Interviewer: The target is a SnoaL-like domain-containing protein from Pseudonocardiaceae: MPERTKATLDEFFRRMSTGDTDGATELFADSVAWDIPGATDLVPWIGPRRNRAEIREFYDLLDKGLIKDRFDVERVFVDGPHAVAVGRLRSTIRSTGKVIQTAFSLEFEVDDDGRITKYLMLEDSWHVANAVQP

The starting nanobody is: QLQLVESGGGLVQPGGSLRLSCAASGFDVSDNSMAWVRQPHGKGLEYIATIGSSYGIAWYSDSVKGRFTISRDNAKNTLYLQMNSLKPEDTAMYYCAKTDPWEDDGPAFDYKGQGTQVTVSS

The predicted pose of the binder on its target:
């Protein structure tokens, strides 16, 4: 199980690093527990999502909303089907020109078929909400 | 004493390839966030590639994505940048750097070497 979890995460981050968001979406199960908590009334790309179609919409909204300046995964912890990646990111909000810099943690769960069933990203949601406002 | 020594630069025609090396001493490359940064003549420093300290996840700027590859050899304590499909706009002094992803002062914040010149010209 830990080997499968690690293999799925390695492939996910590899696809993300090359800009292959369609390929990254294929690593998710048909039904997924996805969330990026925060001010969902202000920030278009955050909030809960349930399936691959909604995940593809997330990547589209993200690309329209910000420029990814850095996404540094510093450490990954794996325990059976569970994993947590921690790091920092820097993004520039296209509409305001404001910069987001925040720590993040990203929790995954991977099923027996090697598909991601949980994606929970925690970041400084106040900072993100502030950055999208003029 | 922390030291970073870059090598492998030179003159190359457009479309060519170079492999830059960065020998580190005084710390382990594998335990630190590392970067390649460049400075075109008369311009500021620009991050072009980073590699994380533990899991080794690479990030690339849009200007080099798909053409450059960052890697490291922990046994030799050395960071590499494979540069393919070189263009005249890649002409710059190239530095490796020990970075702190938690600090946001821009490239080469902690330590950088003296650099190696890459010139892409017909």
């Amino acid at each position: 199980m830990p080997e499968r979890t690690k293999a799925t995460l390695d492939e996910f981050f590899r696809r993300m690093s090359t800009g292959d968001t369609d390929g990254a979406t294929e690593l998710f199960a048909d039904s997924v527990a996805w969330d990026i908590p925060g001010a969902t009334d202000l920030v278009p790309w955050i909030g809960p999502r349930r399936n691959r179609a909604e995940i593809r919409e997330f990547y589209d909204l993200l690309d329209k909303g910000l420029i990814k300046d850095r996404f540094d995964v510093e450490r990954v912890f794996v325990d059976g089907p569970h994993a947590v990646a921690v790091g920092r990111l820097r993004s520039t909000i296209r509409s305001t020109g404001k910069v987001i810099q925040t720590a993040f943690s990203l929790e995954f769960e991977v099923d027996d078929d090697g598909r991601i069933t949980k994606y929970l990203m925690l970041e400084d949601s106040w900072h993100v909400a502030n950055a999208v406002q003029p | 004493q922390l030291q970073l020594v870059e090598s492998g630069g030179g003159l190359v025609q457009p479309g060519g390839s170079l492999r830059l090396s960065c020998a580190a001493s005084g710390f382990d490359v594998s335990d630190n966030s590392m970067a390649w940064v460049r400075q075109p003549h008369g311009k500021g420093l620009e991050y072009i590639a980073t590699i994380g300290s533990s899991y080794g996840i690479a990030w690339y700027s849009d200007s080099v994505k798909g053409r450059f590859t960052i890697s490291r050899d922990n046994a030799k304590n050395t960071l590499y940048l494979q540069m393919n499909s070189l263009k005249p706009e890649d002409t710059a002094m190239y530095y490796c750097a020990k970075t702190d992803p938690w600090e946001d002062d821009g490239p080469a914040f902690d330590y950088k070497g003296q650099g190696t010149q890459v010139t892409v010209s017909s």

Designer: Every structure and binding effect discussed here is predicted by computation, not measured.

Interviewer: Numbering each chain sequentially, the first step is S53->G with Y55->F, in the binder's CDR2 loop. What happens?

Designer: The variant is a poorer predicted binder, so the start remains the running best. Binder Y55 hydrogen-bonds to target D10 and rests against target V76. Phenylalanine lacks the hydroxyl, and glycine may loosen the loop, but the variant cannot be placed reliably enough to tell.

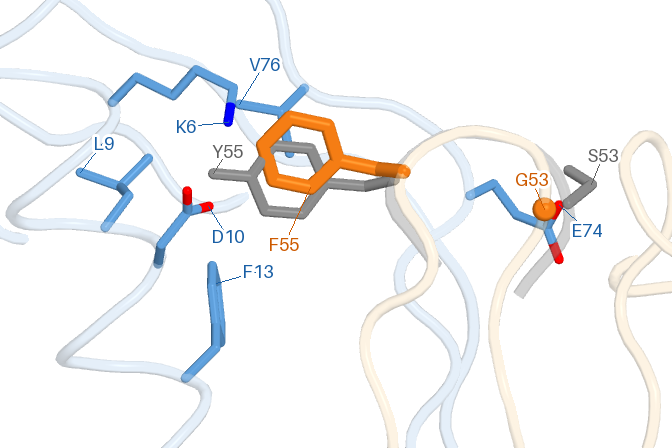
Binder edits Y55->F and S53->G near target D10, E74 and V76, with old side chains gray, new ones orange and target residues blue. The close-ups each come from a single predicted structure, whose polar contacts are dashed; the discussion ignores those that don't recur across predictions.

Interviewer: What about Y55->W with A58->P?

Designer: Predicted affinity is far higher, and this becomes the running best. Tryptophan spreads across target K6, D10, V76 and V78, suggesting that a broad ring suits this junction of helix and strand. Binder position 58 only grazes target S17 either way, though its contribution isn't isolated. Elsewhere, binder D104 gains a salt bridge to target R88, and binder Y47 loses its hydrogen bond to target R70.

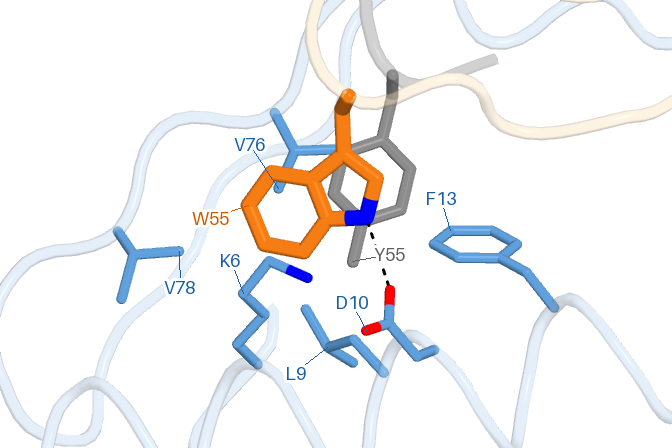
Binder edit Y55->W among target K6, D10, V76 and V78.

Interviewer: And S53->D with P101->M, in CDR3?

Designer: That ranks far lower and is dropped. Aspartate gains a backbone hydrogen bond to target E74 and a salt bridge to target R75, both of which serine only brushes. Methionine keeps proline's contact with target E74 and adds a backbone bond to target R88. These apparent gains don't explain the result.

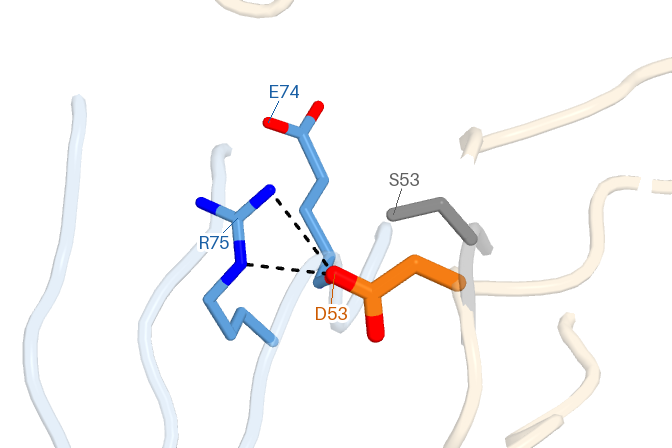
Binder edit S53->D beside target E74 and R75.

Interviewer: How do S53->V and I57->V fare?

Designer: They give a better predicted binder, and both carry forward. Binder V53 pairs its backbone with target E74 and lies against E74 and R75, perhaps because branched valine favors an extended, strand-like shape. Binder V57 keeps isoleucine's contacts with target F13 and V73, and binder W55 now reaches F13 too.

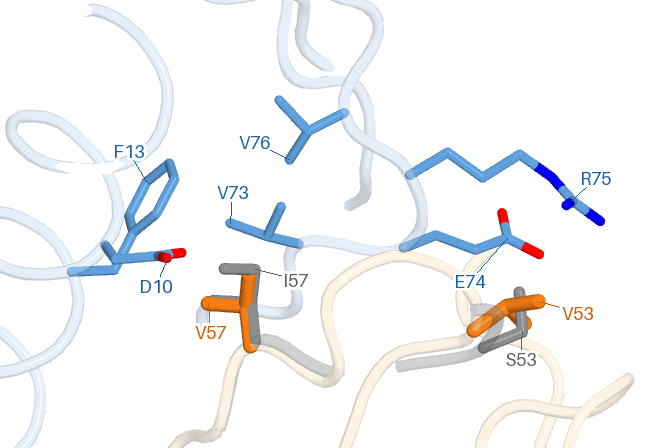
Binder edits I57->V and S53->V with target F13, V73, E74 and R75.

Interviewer: What do P107->L and F109->I do in CDR3?

Designer: Together they are predicted to be harmful, so the running best stands. Neither original residue has a lasting contact with the target, and the leucine merely skims target R70. The contacts offer no clear cause.

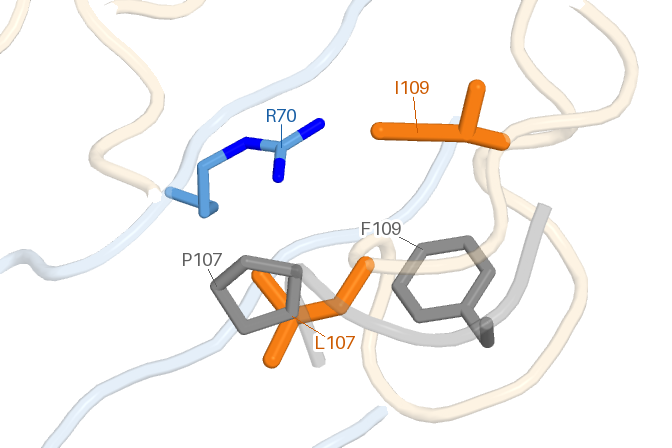
Binder edits P107->L and F109->I, shown with target R70.

Interviewer: Back around CDR2, what about G52->S with P58->V?

Designer: This is expected to be a much weaker binder and is set aside. Serine adds a hydrogen bond to the backbone of target V73, but binder V53 loses its backbone pairing and its contacts with target E74 and R75. Binder position 58 still just grazes target S17. Possibly a side chain in place of glycine pushes its neighbor off the strand.

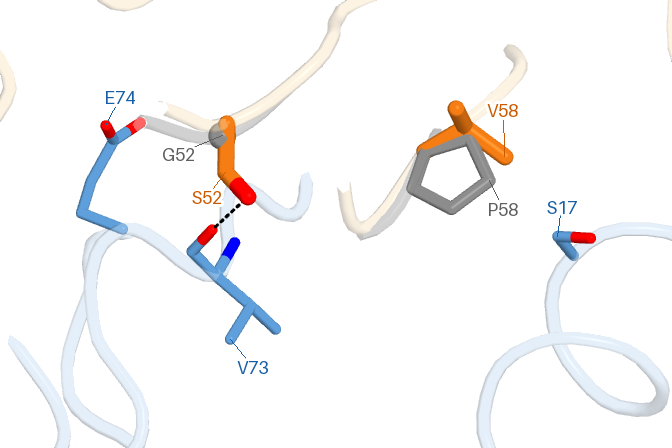
Binder edits G52->S and P58->V near target S17, V73 and E74.

Interviewer: And V53->N with S54->K?

Designer: Predicted affinity is far lower, and neither stays. In the running best, binder V53 lies along target E74 and R75, while binder S54 bonds to the backbone of target V76. The variant has no dependable modelled placement, so repulsion between the lysine and target R75 is only a guess.

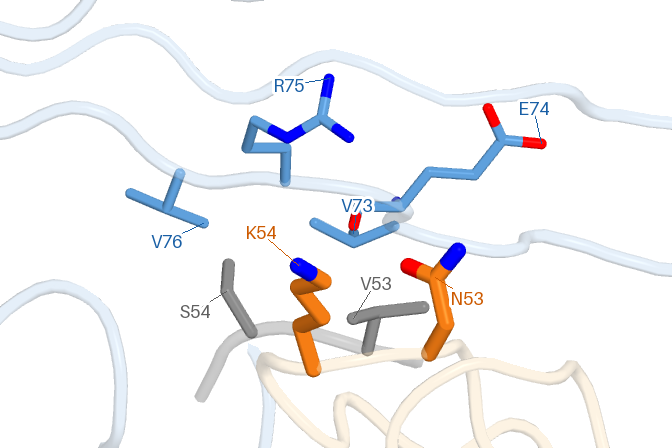
Binder edits V53->N and S54->K along target V73 to V76.

Interviewer: What comes of S33->T, in CDR1, with W102->Y, in CDR3?

Designer: The pair ranks far lower and is discarded. Binder S33 hardly meets target E74, whereas binder W102 hydrogen-bonds to it and leans on target A103. Tyrosine may not reproduce the indole's reach, but the variant's position is uncertain and threonine could share the blame.

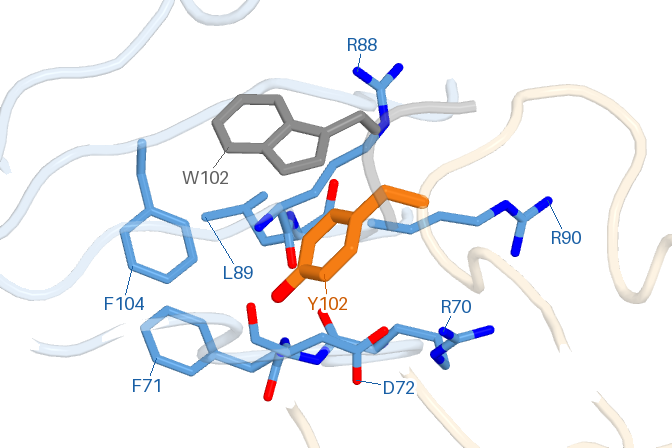
Binder edit W102->Y, overlaid on the earlier design's pose, with target R70, D72, R88 and R90.

Interviewer: How about V53->A with W55->L?

Designer: That is a far poorer predicted binder, so valine and tryptophan remain. Alanine loses the backbone bond to target E74 and the packing there. Where tryptophan covers target K6, L9, D10, F13, V76 and V78, leucine retains only V76. Both replacements seem too small for their surfaces.

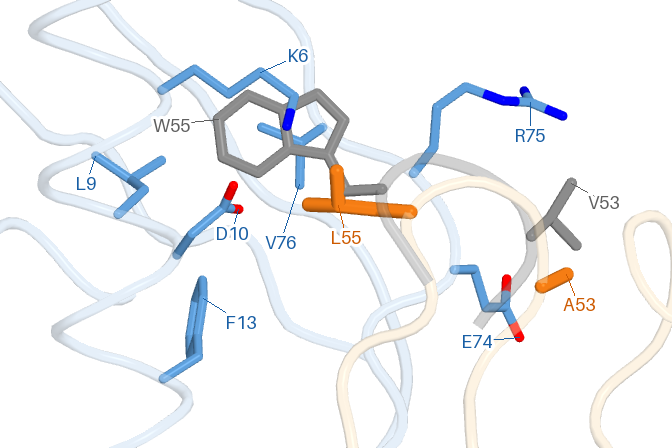
Binder edits W55->L and V53->A with target K6, D10, E74 and V76.

Interviewer: What happens with W59->Y, just past CDR2, and D104->F, in CDR3?

Designer: They are predicted to be very harmful and aren't kept. Binder W59 lies across target D69, R70 and F71, while binder D104 sits loosely by target R88, R90 and Q101. A smaller ring could cover less strand, and phenylalanine may suit that polar patch poorly, but no trustworthy complex emerges to check either idea.

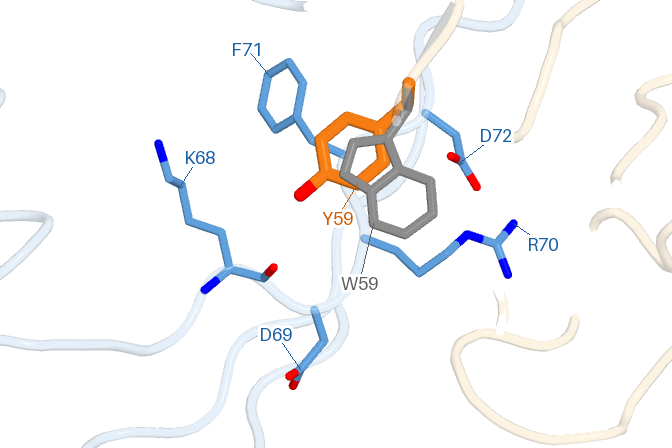
Binder edit W59->Y, overlaid on the earlier design's pose, with target D69, R70 and F71.

Interviewer: And D28->T, S54->D and P107->L, one in each CDR?

Designer: Predicted affinity is higher, making this the running best. Binder position 54 trades its bond to the backbone of target V76 for a salt bridge with target R75, a plausible source of the gain. Binder T28 stays clear of the target, and binder L107, earlier part of a losing pair, only brushes target R70 and R90. Binder W55 and G106 also gain hydrogen bonds to target D10 and R70 respectively, and binder P101 settles against target E74. No single edit can take the credit.

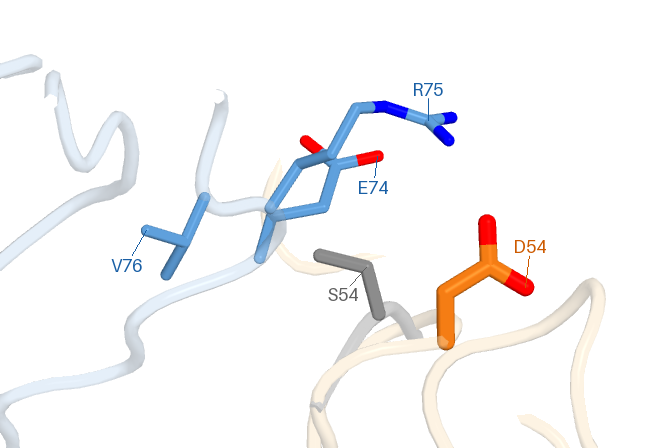
Binder edit S54->D beside target E74, R75 and V76.

Interviewer: What about W59->T with G106->D?

Designer: A much weaker binder is expected, and both are dropped. Threonine is probably too small to replace the ring on target D69, R70 and F71, and aspartate may disturb the backbone shape that lets glycine bond to target R70. Both are inferences, since the variant's binding mode is unresolved.

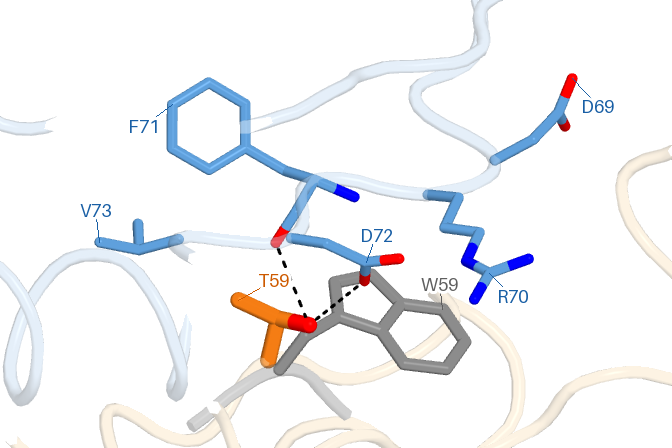
Binder edit W59->T with target D69 to V73.

Interviewer: How does D54->N with W55->A turn out?

Designer: It ranks far lower, leaving the running best unchanged. Neutral asparagine gives up the salt bridge to target R75. Alanine keeps only target V76 from tryptophan's contacts, and binder V53 slips off target R75. Lost charge and lost bulk may both matter.

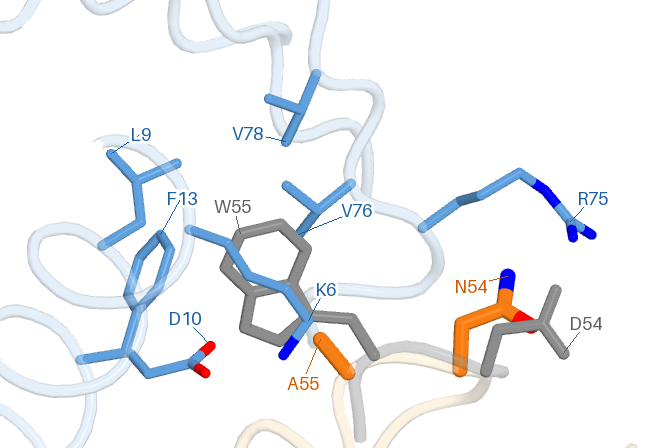
Binder edits W55->A and D54->N with target K6, D10, R75 and V76.

Interviewer: And W55->F with D105->G?

Designer: The pair is predicted to be harmless, ranking about level, and isn't adopted. Phenylalanine still covers target K6, L9, D10 and V76, but loses V78 and the hydrogen bond to D10. Glycine gives up aspartate's salt bridge to target R88 and hydrogen bond to target Q101. This suggests that those bonds are dispensable, and that phenylalanine alone may not explain the first step's result.

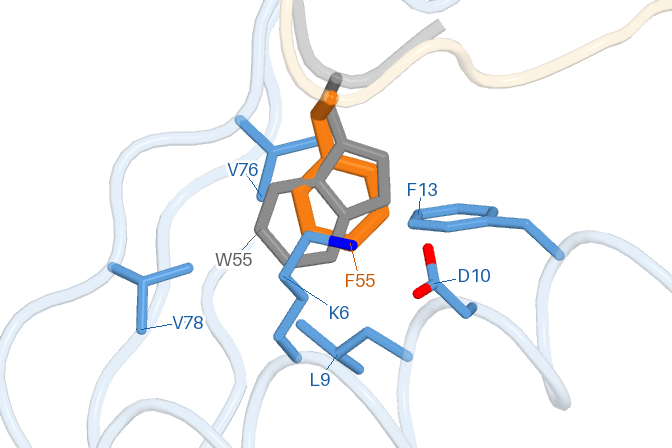
Binder edit W55->F among target K6, L9, D10 and V76.

Interviewer: What do P58->M and L107->F give?

Designer: A poorer predicted binder, so neither is retained. Methionine, like proline, scarcely reaches target S17. Leucine skims target R70 and R90, and phenylalanine only R70. Such faint contacts leave the decline unexplained.

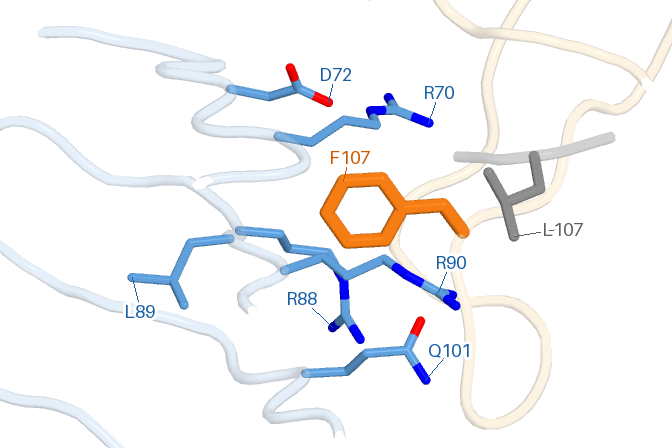
Binder edit L107->F with target R70, R88 and R90.

Interviewer: Which design is best overall?

Designer: The one carrying D28->T, S53->V, S54->D, Y55->W, I57->V, A58->P and P107->L. It ranks far higher than the start, and its interface is predicted with confidence: QLQLVESGGGLVQPGGSLRLSCAASGFTVSDNSMAWVRQPHGKGLEYIATIGVDWGVPWYSDSVKGRFTISRDNAKNTLYLQMNSLKPEDTAMYYCAKTDPWEDDGLAFDYKGQGTQVTVSS

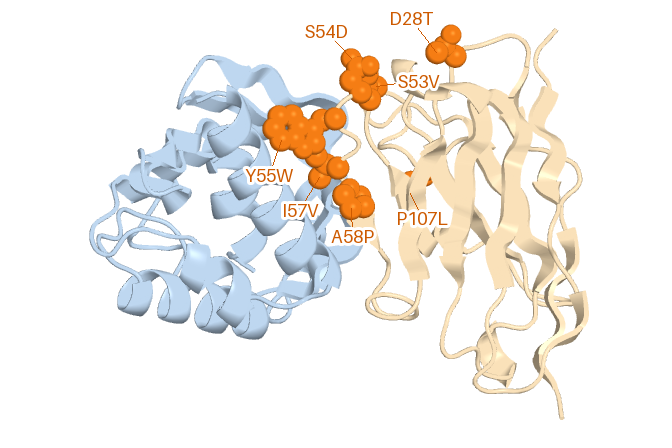
The whole final complex, with the target pale blue, the binder pale orange and side chains that differ from the start as orange spheres.

Interviewer: So what does this target want from a binder?

Designer: The predictions favor a binder that follows the target strand from D69 to V76 and reaches the neighboring helix. On the binder, that means valine at 53, pairing its backbone with target E74, and a negative charge at 54, facing target R75. Position 55 suits an aromatic ring between target K6, L9, D10 and V76: tryptophan, though phenylalanine appears tolerated in one setting. A branched hydrophobic residue at 57 meets target F13 and V73, and binder T50 hydrogen-bonds to target D72.

They also favor keeping binder W59 over target D69 to F71, and binder W102 against target E74, G87, R88 and A103. They disfavor variants that shrink those rings, put leucine or alanine at 55, place lysine or asparagine at 54, or replace glycine at 52 or 106, although each warning comes from paired edits. An extra salt bridge is no guarantee: aspartate reaches target R75 from either binder position 53 or 54, yet only at 54 is it part of a better predicted binder.